User: The target is 6-carboxy-5,6,7,8-tetrahydropterin synthase from Weissella, possibly just one domain, and the binder is an antibody Fv.

Target sequence: MEARYRLKFYINAYHFIRWQGHDGAVHPHTWEIVSDFSCLTDEEVPFTDYEKKIGTFLAQYDGQVLNDVPPFDQINPTVENFATEIFQRLRVHPELIGAHVMLEKLEVSEGPTRSYILMNID

Starting binder: VH: EVKLLESGGGLVQPGGSQKLSCAASGFTFSNHRASWVRQAPGKGLEWIGEIGLLGLYINYTPSLKDKFIISRDNAKNTLYLQMSKVRSEDTALYYCARRDLSSFDYWGQGTTLTVSS VL: DIVMTQAAFSNPVTLGTSASISCRSSKSVEYGNGLSYLYWYLQKPGQSPQLLIYQASKRASGVPDRFSSSGSGTDFTLRISRVEAEDVGVYYCAQLLEPPYTFGGGTKLEIK

Structure prediction before any mutation:
Amino acid sequence: MEARYRLKFYINAYHFIRWQGHDGAVHPHTWEIVSDFSCLTDEEVPFTDYEKKIGTFLAQYDGQVLNDVPPFDQINPTVENFATEIFQRLRVHPELIGAHVMLEKLEVSEGPTRSYILMNID
Amino acid sequence: EVKLLESGGGLVQPGGSQKLSCAASGFTFSNHRASWVRQAPGKGLEWIGEIGLLGLYINYTPSLKDKFIISRDNAKNTLYLQMSKVRSEDTALYYCARRDLSSFDYWGQGTTLTVSS
Amino acid sequence: DIVMTQAAFSNPVTLGTSASISCRSSKSVEYGNGLSYLYWYLQKPGQSPQLLIYQASKRASGVPDRFSSSGSGTDFTLRISRVEAEDVGVYYCAQLLEPPYTFGGGTKLEIK
Repeated sequence: MEARYRLKFYINAYHFIRWQGHDGAVHPHTWEIVSDFSCLTDEEVPFTDYEKKIGTFLAQYDGQVLNDVPPFDQINPTVENFATEIFQRLRVHPELIGAHVMLEKLEVSEGPTRSYILMNID
Repeated sequence: EVKLLESGGGLVQPGGSQKLSCAASGFTFSNHRASWVRQAPGKGLEWIGEIGLLGLYINYTPSLKDKFIISRDNAKNTLYLQMSKVRSEDTALYYCARRDLSSFDYWGQGTTLTVSS
Repeated sequence: DIVMTQAAFSNPVTLGTSASISCRSSKSVEYGNGLSYLYWYLQKPGQSPQLLIYQASKRASGVPDRFSSSGSGTDFTLRISRVEAEDVGVYYCAQLLEPPYTFGGGTKLEIK
């Protein structure tokens, strides 16, 4: 049996997508970001520390047009690309979430009915 | 057809001020970051700064930050460069350039600022 | 600031043969997603710069397939096969990884 902790974050950000020379309109979303993590130690669960660090990382997007935030000045800020960027940054840079935790799964939703899910399958 | 047309150049005295404009047409201007880039006579390209889609994000080459102000009016499809305290080294051809996912994909023909005493 | 370095002149080439133009950056221009934010522009005499190559290897719309770019990290090369007279001009590399965005000094393509 494997157990994980889950924290949810919400940010407000605008985006638009380009398709083969056609531009969508810039529009807002409330983005839901659901993170599942495991603790690498047997000691206390670092909910407050994890919440603060992930919140600080996500703050770069809040109130922004995603298309202005790297790498989305260079690639479309689709829900898939946004989720991939968040997952990769938090997995590659443990200083962003804490060295004693591991991000196992990330789910990003731009609305109530659709999400993109990334998992560590080591 | 995508077009960018710079204007407002000309002769300015050292220490003076000037405002350059860039009129955009043929595309949805508010969907693009926009930059000012300059080229001194016989020299290469120097990025001045950029402004985000809604004007919420603005960034500059650090040495120019205190002299130059970039702004945009999306209702008028216009990008601006306000210059102050100009010196002879600010003499250049000033381009506006739009960004898409690929880079500065369209450039105007530029407007020349000449600073002389 | 990331410094972009180019030689001021290419080796002169005969029309119809290949040319190579090198660019070196002072630090890696690769983003964490594996893309290199390295760009090539051509400025023909009396004209504005035009985009040739974006993200190190992708040709801009309308650019012939005789233009290609290779390299990674800090070293990049623009190659022009079957050089034509209209290819004359100054070629700039640029990085858009981090502000301030910076251009190389430009390399002038010379025809024999």

What is the site like?

Advisor: It is mostly loops and helices, with hydrophobic Phe16 and Val65, acidic Asp68, Asp73 and Glu85, basic Arg18 and polar Gln74. All structures and outcomes here are computed, not measured. Numbering is sequential along each chain; binder residues carry a chain label, and unlabelled ones are the target's.

User: What does heavy-chain L54F + light-chain Y31I do? The leucine rests on Val65; the tyrosine lies against Pro71 and hydrogen-bonds to Glu85.

Advisor: This design is predicted to bind much more weakly, with no reliable pose. Isoleucine cannot keep the hydrogen bond, and phenylalanine may crowd its neighbors.

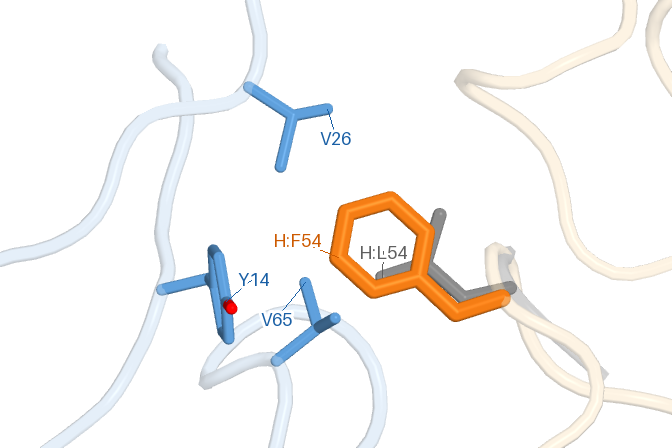
Heavy-chain L54F near target Tyr14, Val26 and Val65, with old side chains gray, new ones orange and target residues blue. Each close-up shows one of several predicted models, with close polar atoms joined by dashes; some don't hold up in repeat predictions, and the text doesn't count them.

User: And heavy-chain R33E + G52V with light-chain Y37T? The arginine salt-bridges Asp68 and Asp73, the glycine grazes Asp68, and the tyrosine packs against Gln74.

Advisor: They are predicted to be severely damaging, and the pose is uncertain. Glutamate facing two aspartates probably turns attraction into repulsion.

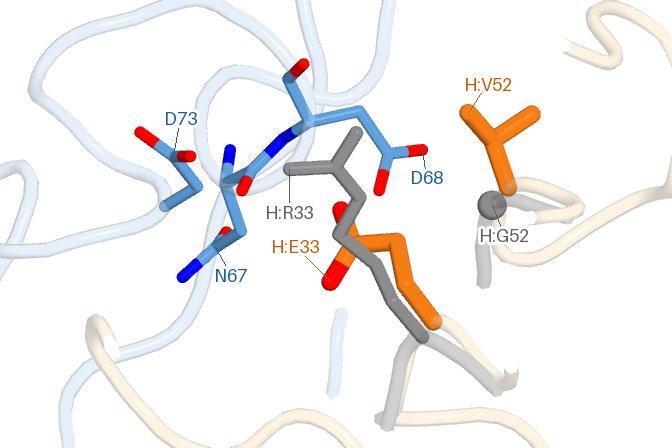
Heavy-chain R33E + G52V, overlaid on the earlier pose, near target Asn67, Asp68 and Asp73.

User: What about heavy-chain N31M + H32E? Both original residues hydrogen-bond to Arg18; the asparagine also touches Phe16 and bonds to Gly24's backbone.

Advisor: The swaps are predicted to be tolerated without gain, so the incumbent stays. Methionine contacts Phe16, Asp23 and Val26. Glutamate salt-bridges Arg18 but sits near Asp23, which may cancel the benefit.

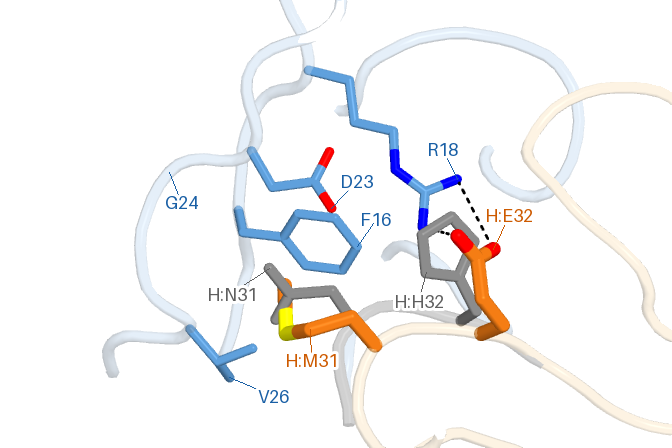
Heavy-chain N31M + H32E near target Phe16, Arg18, Asp23, Gly24 and Val26.

User: Light-chain Y31G + Y101P? The first tyrosine holds Pro71 and Glu85; the second brushes Asp73.

Advisor: Predicted binding is far weaker, with no dependable pose. Glycine gives up both ring and hydroxyl, while proline may distort CDR-L3.

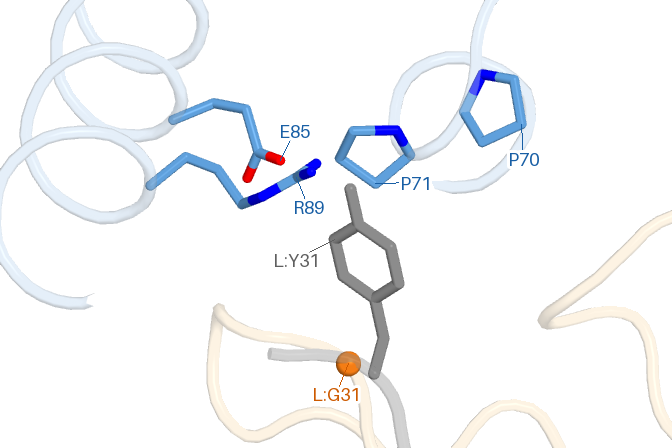
Light-chain Y31G near target Pro70, Pro71, Glu85 and Arg89.

User: Heavy-chain G52K with light-chain Y37N + Y39R? The glycine skims Asp68, and both tyrosines contact Gln74, the second through a hydrogen bond.

Advisor: These are predicted to destabilize the complex greatly. The pose is unresolved, but lysine may lack room, and Gln74 loses two aromatic partners.

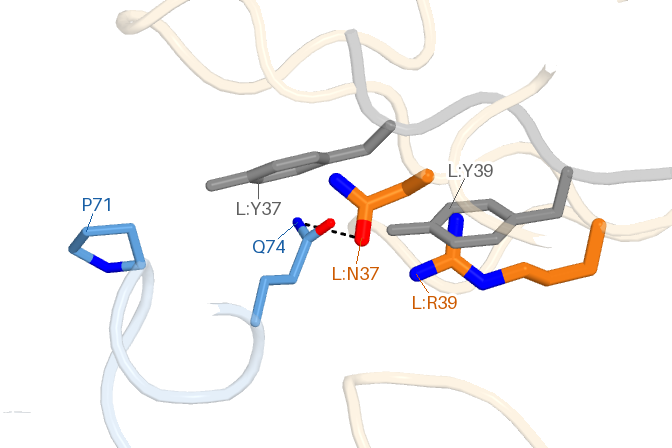
Light-chain Y37N + Y39R near target Pro71 and Gln74.

User: How does heavy-chain G52S + R99K fare? Besides that same glycine, it replaces an arginine salt-bridged to Asp73.

Advisor: It is predicted to bind more weakly, without a trustworthy pose. Positive charge is retained, so arginine's shape or glycine's small size may matter.

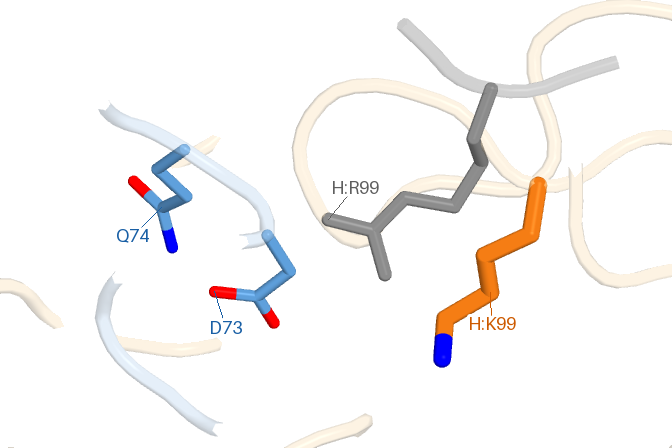
Heavy-chain R99K near target Asp73 and Gln74.

User: Heavy-chain H32Y + L101G? The histidine hydrogen-bonds to Arg18; the leucine lies against Arg18, Gln74 and Ile75.

Advisor: Predicted binding is about unchanged, and the incumbent stands. Both new residues make only glancing contact. Gains elsewhere, including heavy-chain Ser102 against Gln74, may compensate.

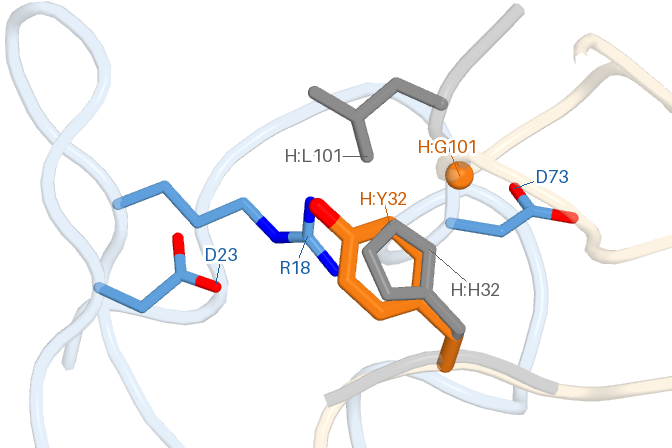
Heavy-chain H32Y + L101G near target Arg18, Asp23 and Asp73, with the old binder overlaid on the new pose.

User: What of light-chain L35E, where the leucine just reaches Ile75?

Advisor: The swap is predicted to be damaging, and the pose is unclear. A carboxylate probably suits this hydrophobic neighbor poorly.

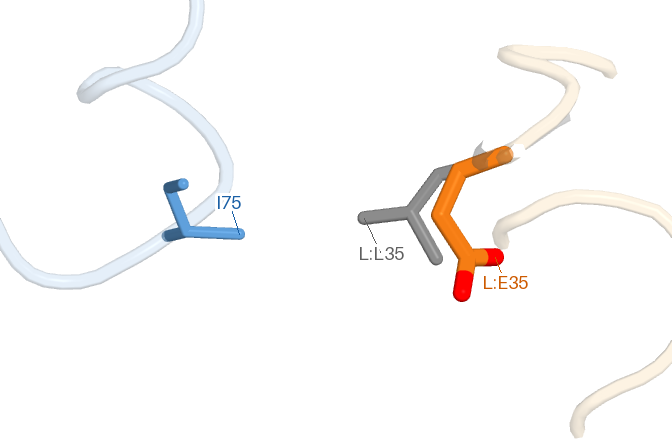
Light-chain L35E beside target Ile75.

User: And heavy-chain Y57R? That CDR-H2 tyrosine grazes Asp68.

Advisor: This design is predicted to bind more tightly and becomes the incumbent. Arginine packs against Gln64. Elsewhere, heavy-chain Leu56 meets Tyr14 and heavy-chain Asp100 salt-bridges Arg18, though some contacts lapse. Positive charge near Asp68 may help, but the arginine forms no salt bridge.

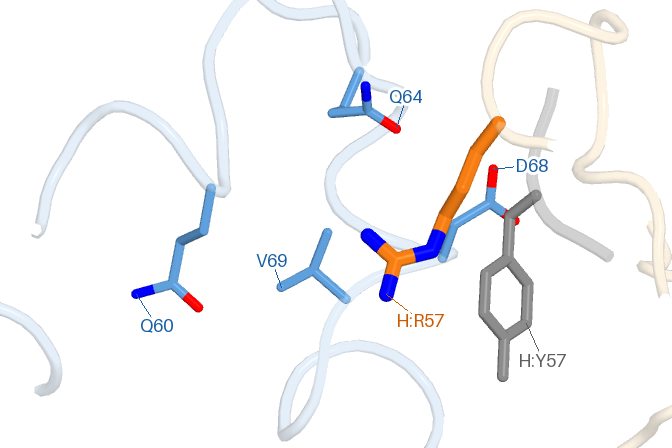
Heavy-chain Y57R near target Gln60, Gln64, Asp68 and Val69.

User: Heavy-chain L101W + S103A? The leucine now only brushes Asp73 and Gln74, and the serine has no stable contact.

Advisor: The pair is predicted to stabilize the complex and is carried forward. Tryptophan spreads across Arg18, Asp73, Gln74, Ile75 and Asn76, while alanine stays clear. The broad ring is the likelier contributor, though neither swap is isolated.

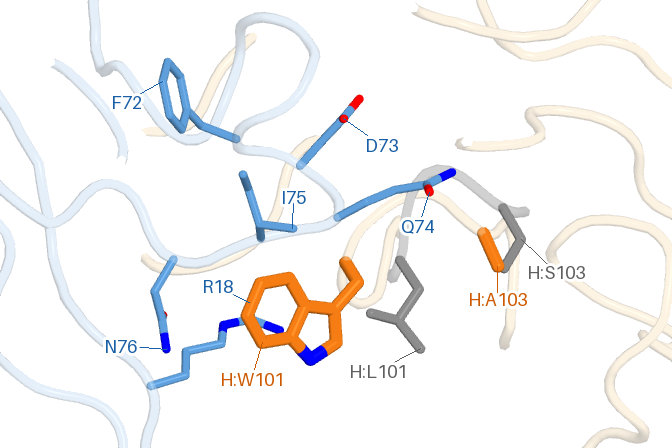
Heavy-chain L101W + S103A near target Arg18, Phe72, Asp73, Gln74, Ile75 and Asn76.

User: Heavy-chain G52D + L53E? The glycine borders Asp68; the leucine touches Phe16 and bonds to Asp68 through its backbone.

Advisor: Much weaker binding is predicted, with no credible pose. Two acids beside Asp68 probably repel it, and Phe16 loses a hydrophobic partner.

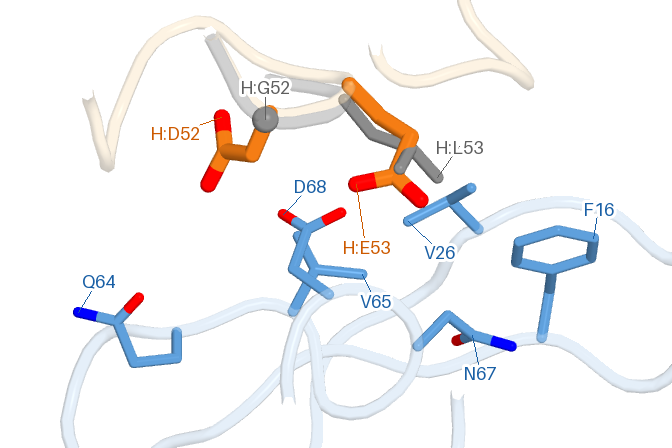
Heavy-chain G52D + L53E, overlaid on the earlier pose, near target Phe16, Val26, Val65 and Asp68.

User: Heavy-chain L53V + R57Y + W101N? The leucine meets Phe16 and Asp68, the arginine now skims Gln64, Asp68 and Val69, and the tryptophan covers Arg18 and Asp73 through Asn76.

Advisor: Together they are predicted to destabilize the complex. Valine reaches Val65 and Asp68 but misses Phe16; tyrosine and asparagine make little contact. Lost packing and the reversal of heavy-chain Y57R could both contribute.

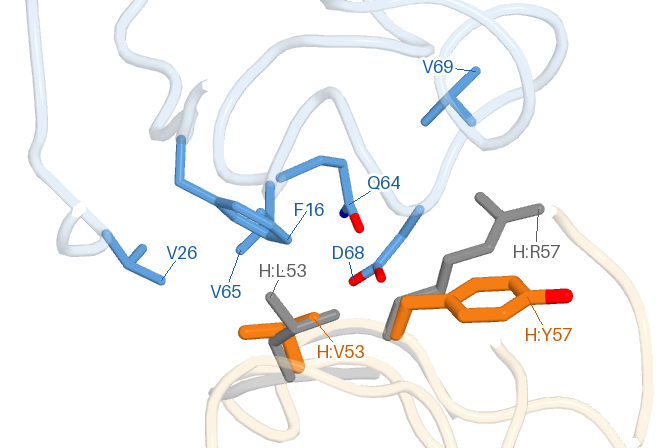
Heavy-chain L53V + R57Y near target Phe16, Gln64, Val65 and Asp68.

User: Heavy-chain L53I with light-chain E30D + S36I? The leucine contacts Phe16 and Asp68, the glutamate has no steady partner, and the serine's backbone bonds to Gln74.

Advisor: This combination is predicted to be advantageous and becomes the incumbent. Heavy-chain Ile53 packs against Phe16, Val65 and Asp68, keeping the backbone bond. Neither new light-chain residue holds the target, but light-chain Leu35 gains Pro71 and Gln74 as two tyrosines release Gln74. Better packing is plausible, though the credit cannot be divided.

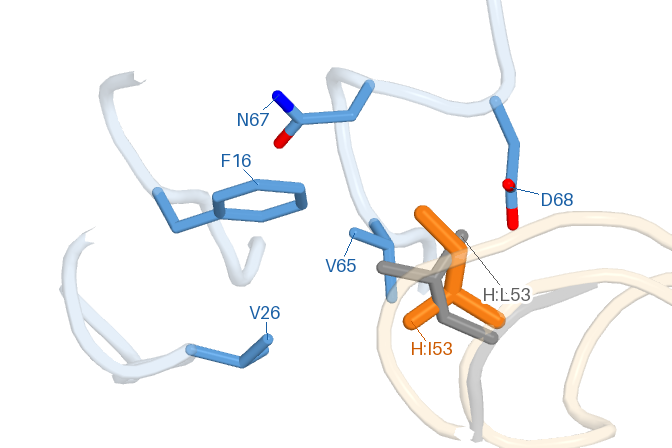
Heavy-chain L53I near target Phe16, Val26, Val65, Asn67 and Asp68.

User: Light-chain N33D? The asparagine hydrogen-bonds to Gln88.

Advisor: The design is predicted to bind more weakly. Aspartate loses that bond and sits close to Glu85, which probably repels it.

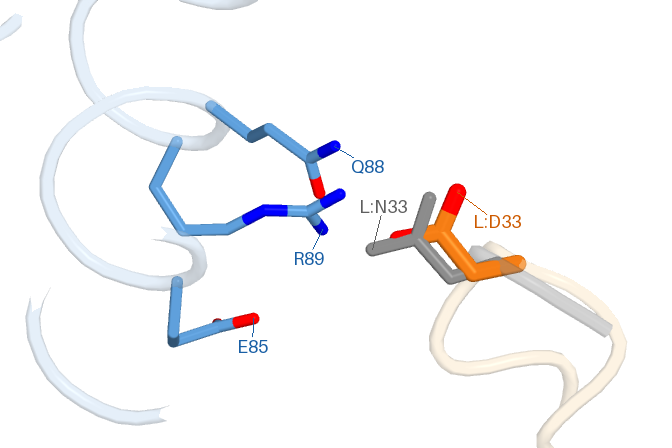
Light-chain N33D near target Glu85, Gln88 and Arg89.

User: Light-chain L35A + Y37R? The leucine rests on Pro71 and Gln74; the tyrosine now packs against and hydrogen-bonds to Asp73.

Advisor: These swaps are predicted to be damaging. Arginine salt-bridges Asp73, but alanine loses contact. The new charge pair apparently cannot repay the lost packing.

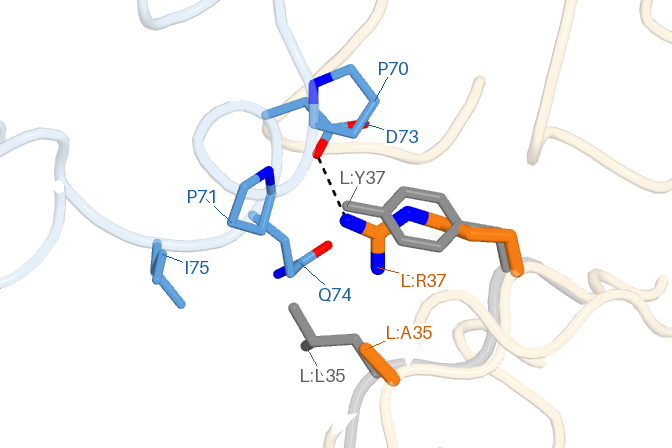
Light-chain L35A + Y37R near target Pro71, Asp73 and Gln74.

User: Heavy-chain R33L + L56T? The arginine touches Asp68 and salt-bridges Asp73; the leucine leans on Tyr14.

Advisor: The complex is predicted to be strongly destabilized. The new leucine keeps only Asp68, and threonine misses Tyr14. Both losses may count, even though heavy-chain Arg99 takes over the Asp73 bridge.

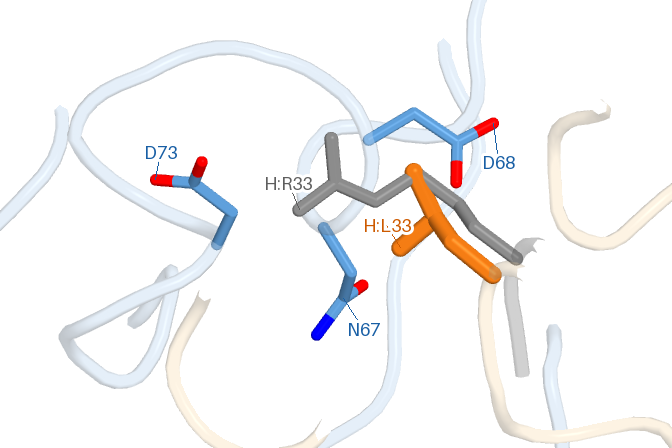
Heavy-chain R33L near target Asn67, Asp68 and Asp73.

User: Heavy-chain I53P + D100N + A103P? The isoleucine contacts Phe16, Val65 and Asp68, the aspartate salt-bridges Arg18, and the alanine has no steady contact.

Advisor: This design is predicted to bind far more weakly. Heavy-chain Pro53 loses Phe16 and, lacking an amide hydrogen, the backbone bond to Asp68. Asparagine forfeits the salt bridge, and the other proline stays off the target. Those lost polar links probably contribute.

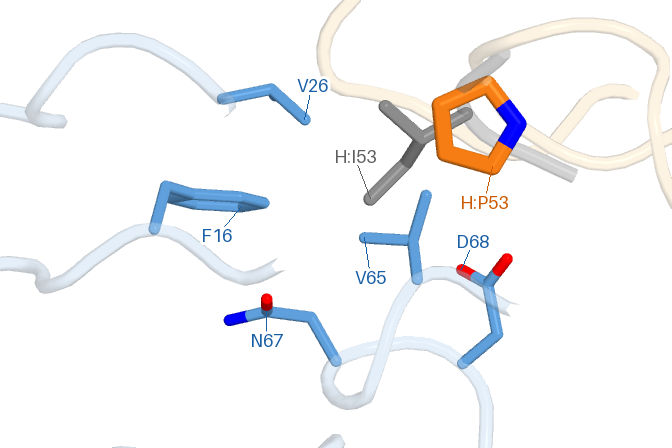
Heavy-chain I53P near target Phe16, Val65 and Asp68.

User: Which design comes out best?

Advisor: The incumbent, carrying heavy-chain L53I + Y57R + L101W + S103A and light-chain E30D + S36I. It is predicted to bind far more tightly than the start, with a confidently modelled interface.

Its sequence: VH: EVKLLESGGGLVQPGGSQKLSCAASGFTFSNHRASWVRQAPGKGLEWIGEIGILGLRINYTPSLKDKFIISRDNAKNTLYLQMSKVRSEDTALYYCARRDWSAFDYWGQGTTLTVSS VL: DIVMTQAAFSNPVTLGTSASISCRSSKSVDYGNGLIYLYWYLQKPGQSPQLLIYQASKRASGVPDRFSSSGSGTDFTLRISRVEAEDVGVYYCAQLLEPPYTFGGGTKLEIK

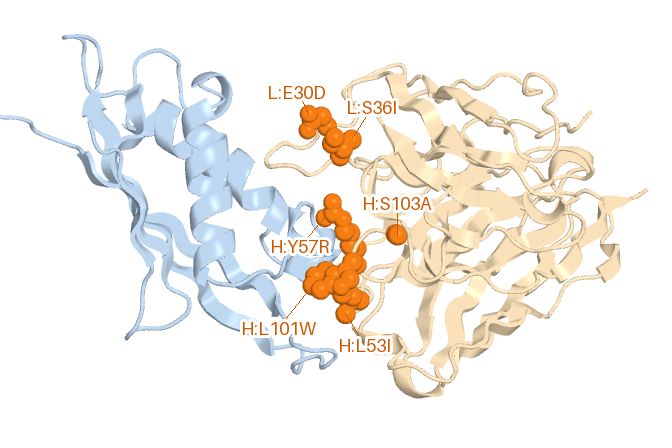
The final complex, with the target pale blue, the binder pale orange and changed side chains as orange spheres.

User: What does this target want from a binder?

Advisor: The predictions favor hydrophobic heavy-chain residues at 53, 54 and 56 over Phe16, Val65 and Tyr14, and a broad ring at heavy-chain 101 across Arg18 and Gln74 to Asn76. They favor complementary charges: heavy-chain Arg33 for Asp73 and heavy-chain Asp100 for Arg18. Heavy-chain Arg57 helps despite sparse contact.

On the other side, they favor light-chain Tyr31 against Pro71 and Glu85, neutral light-chain Asn33 for Gln88, light-chain Leu35 on Pro71 and Gln74, and light-chain Tyr37 at Asp73.

They disfavor acids near Asp68, Asp73 or Glu85, an acid at light-chain 35, proline at heavy-chain 53, and anything larger than glycine at heavy-chain 52. Only heavy-chain Y57R and light-chain L35E and N33D appear as single swaps, so the other preferences are less certain.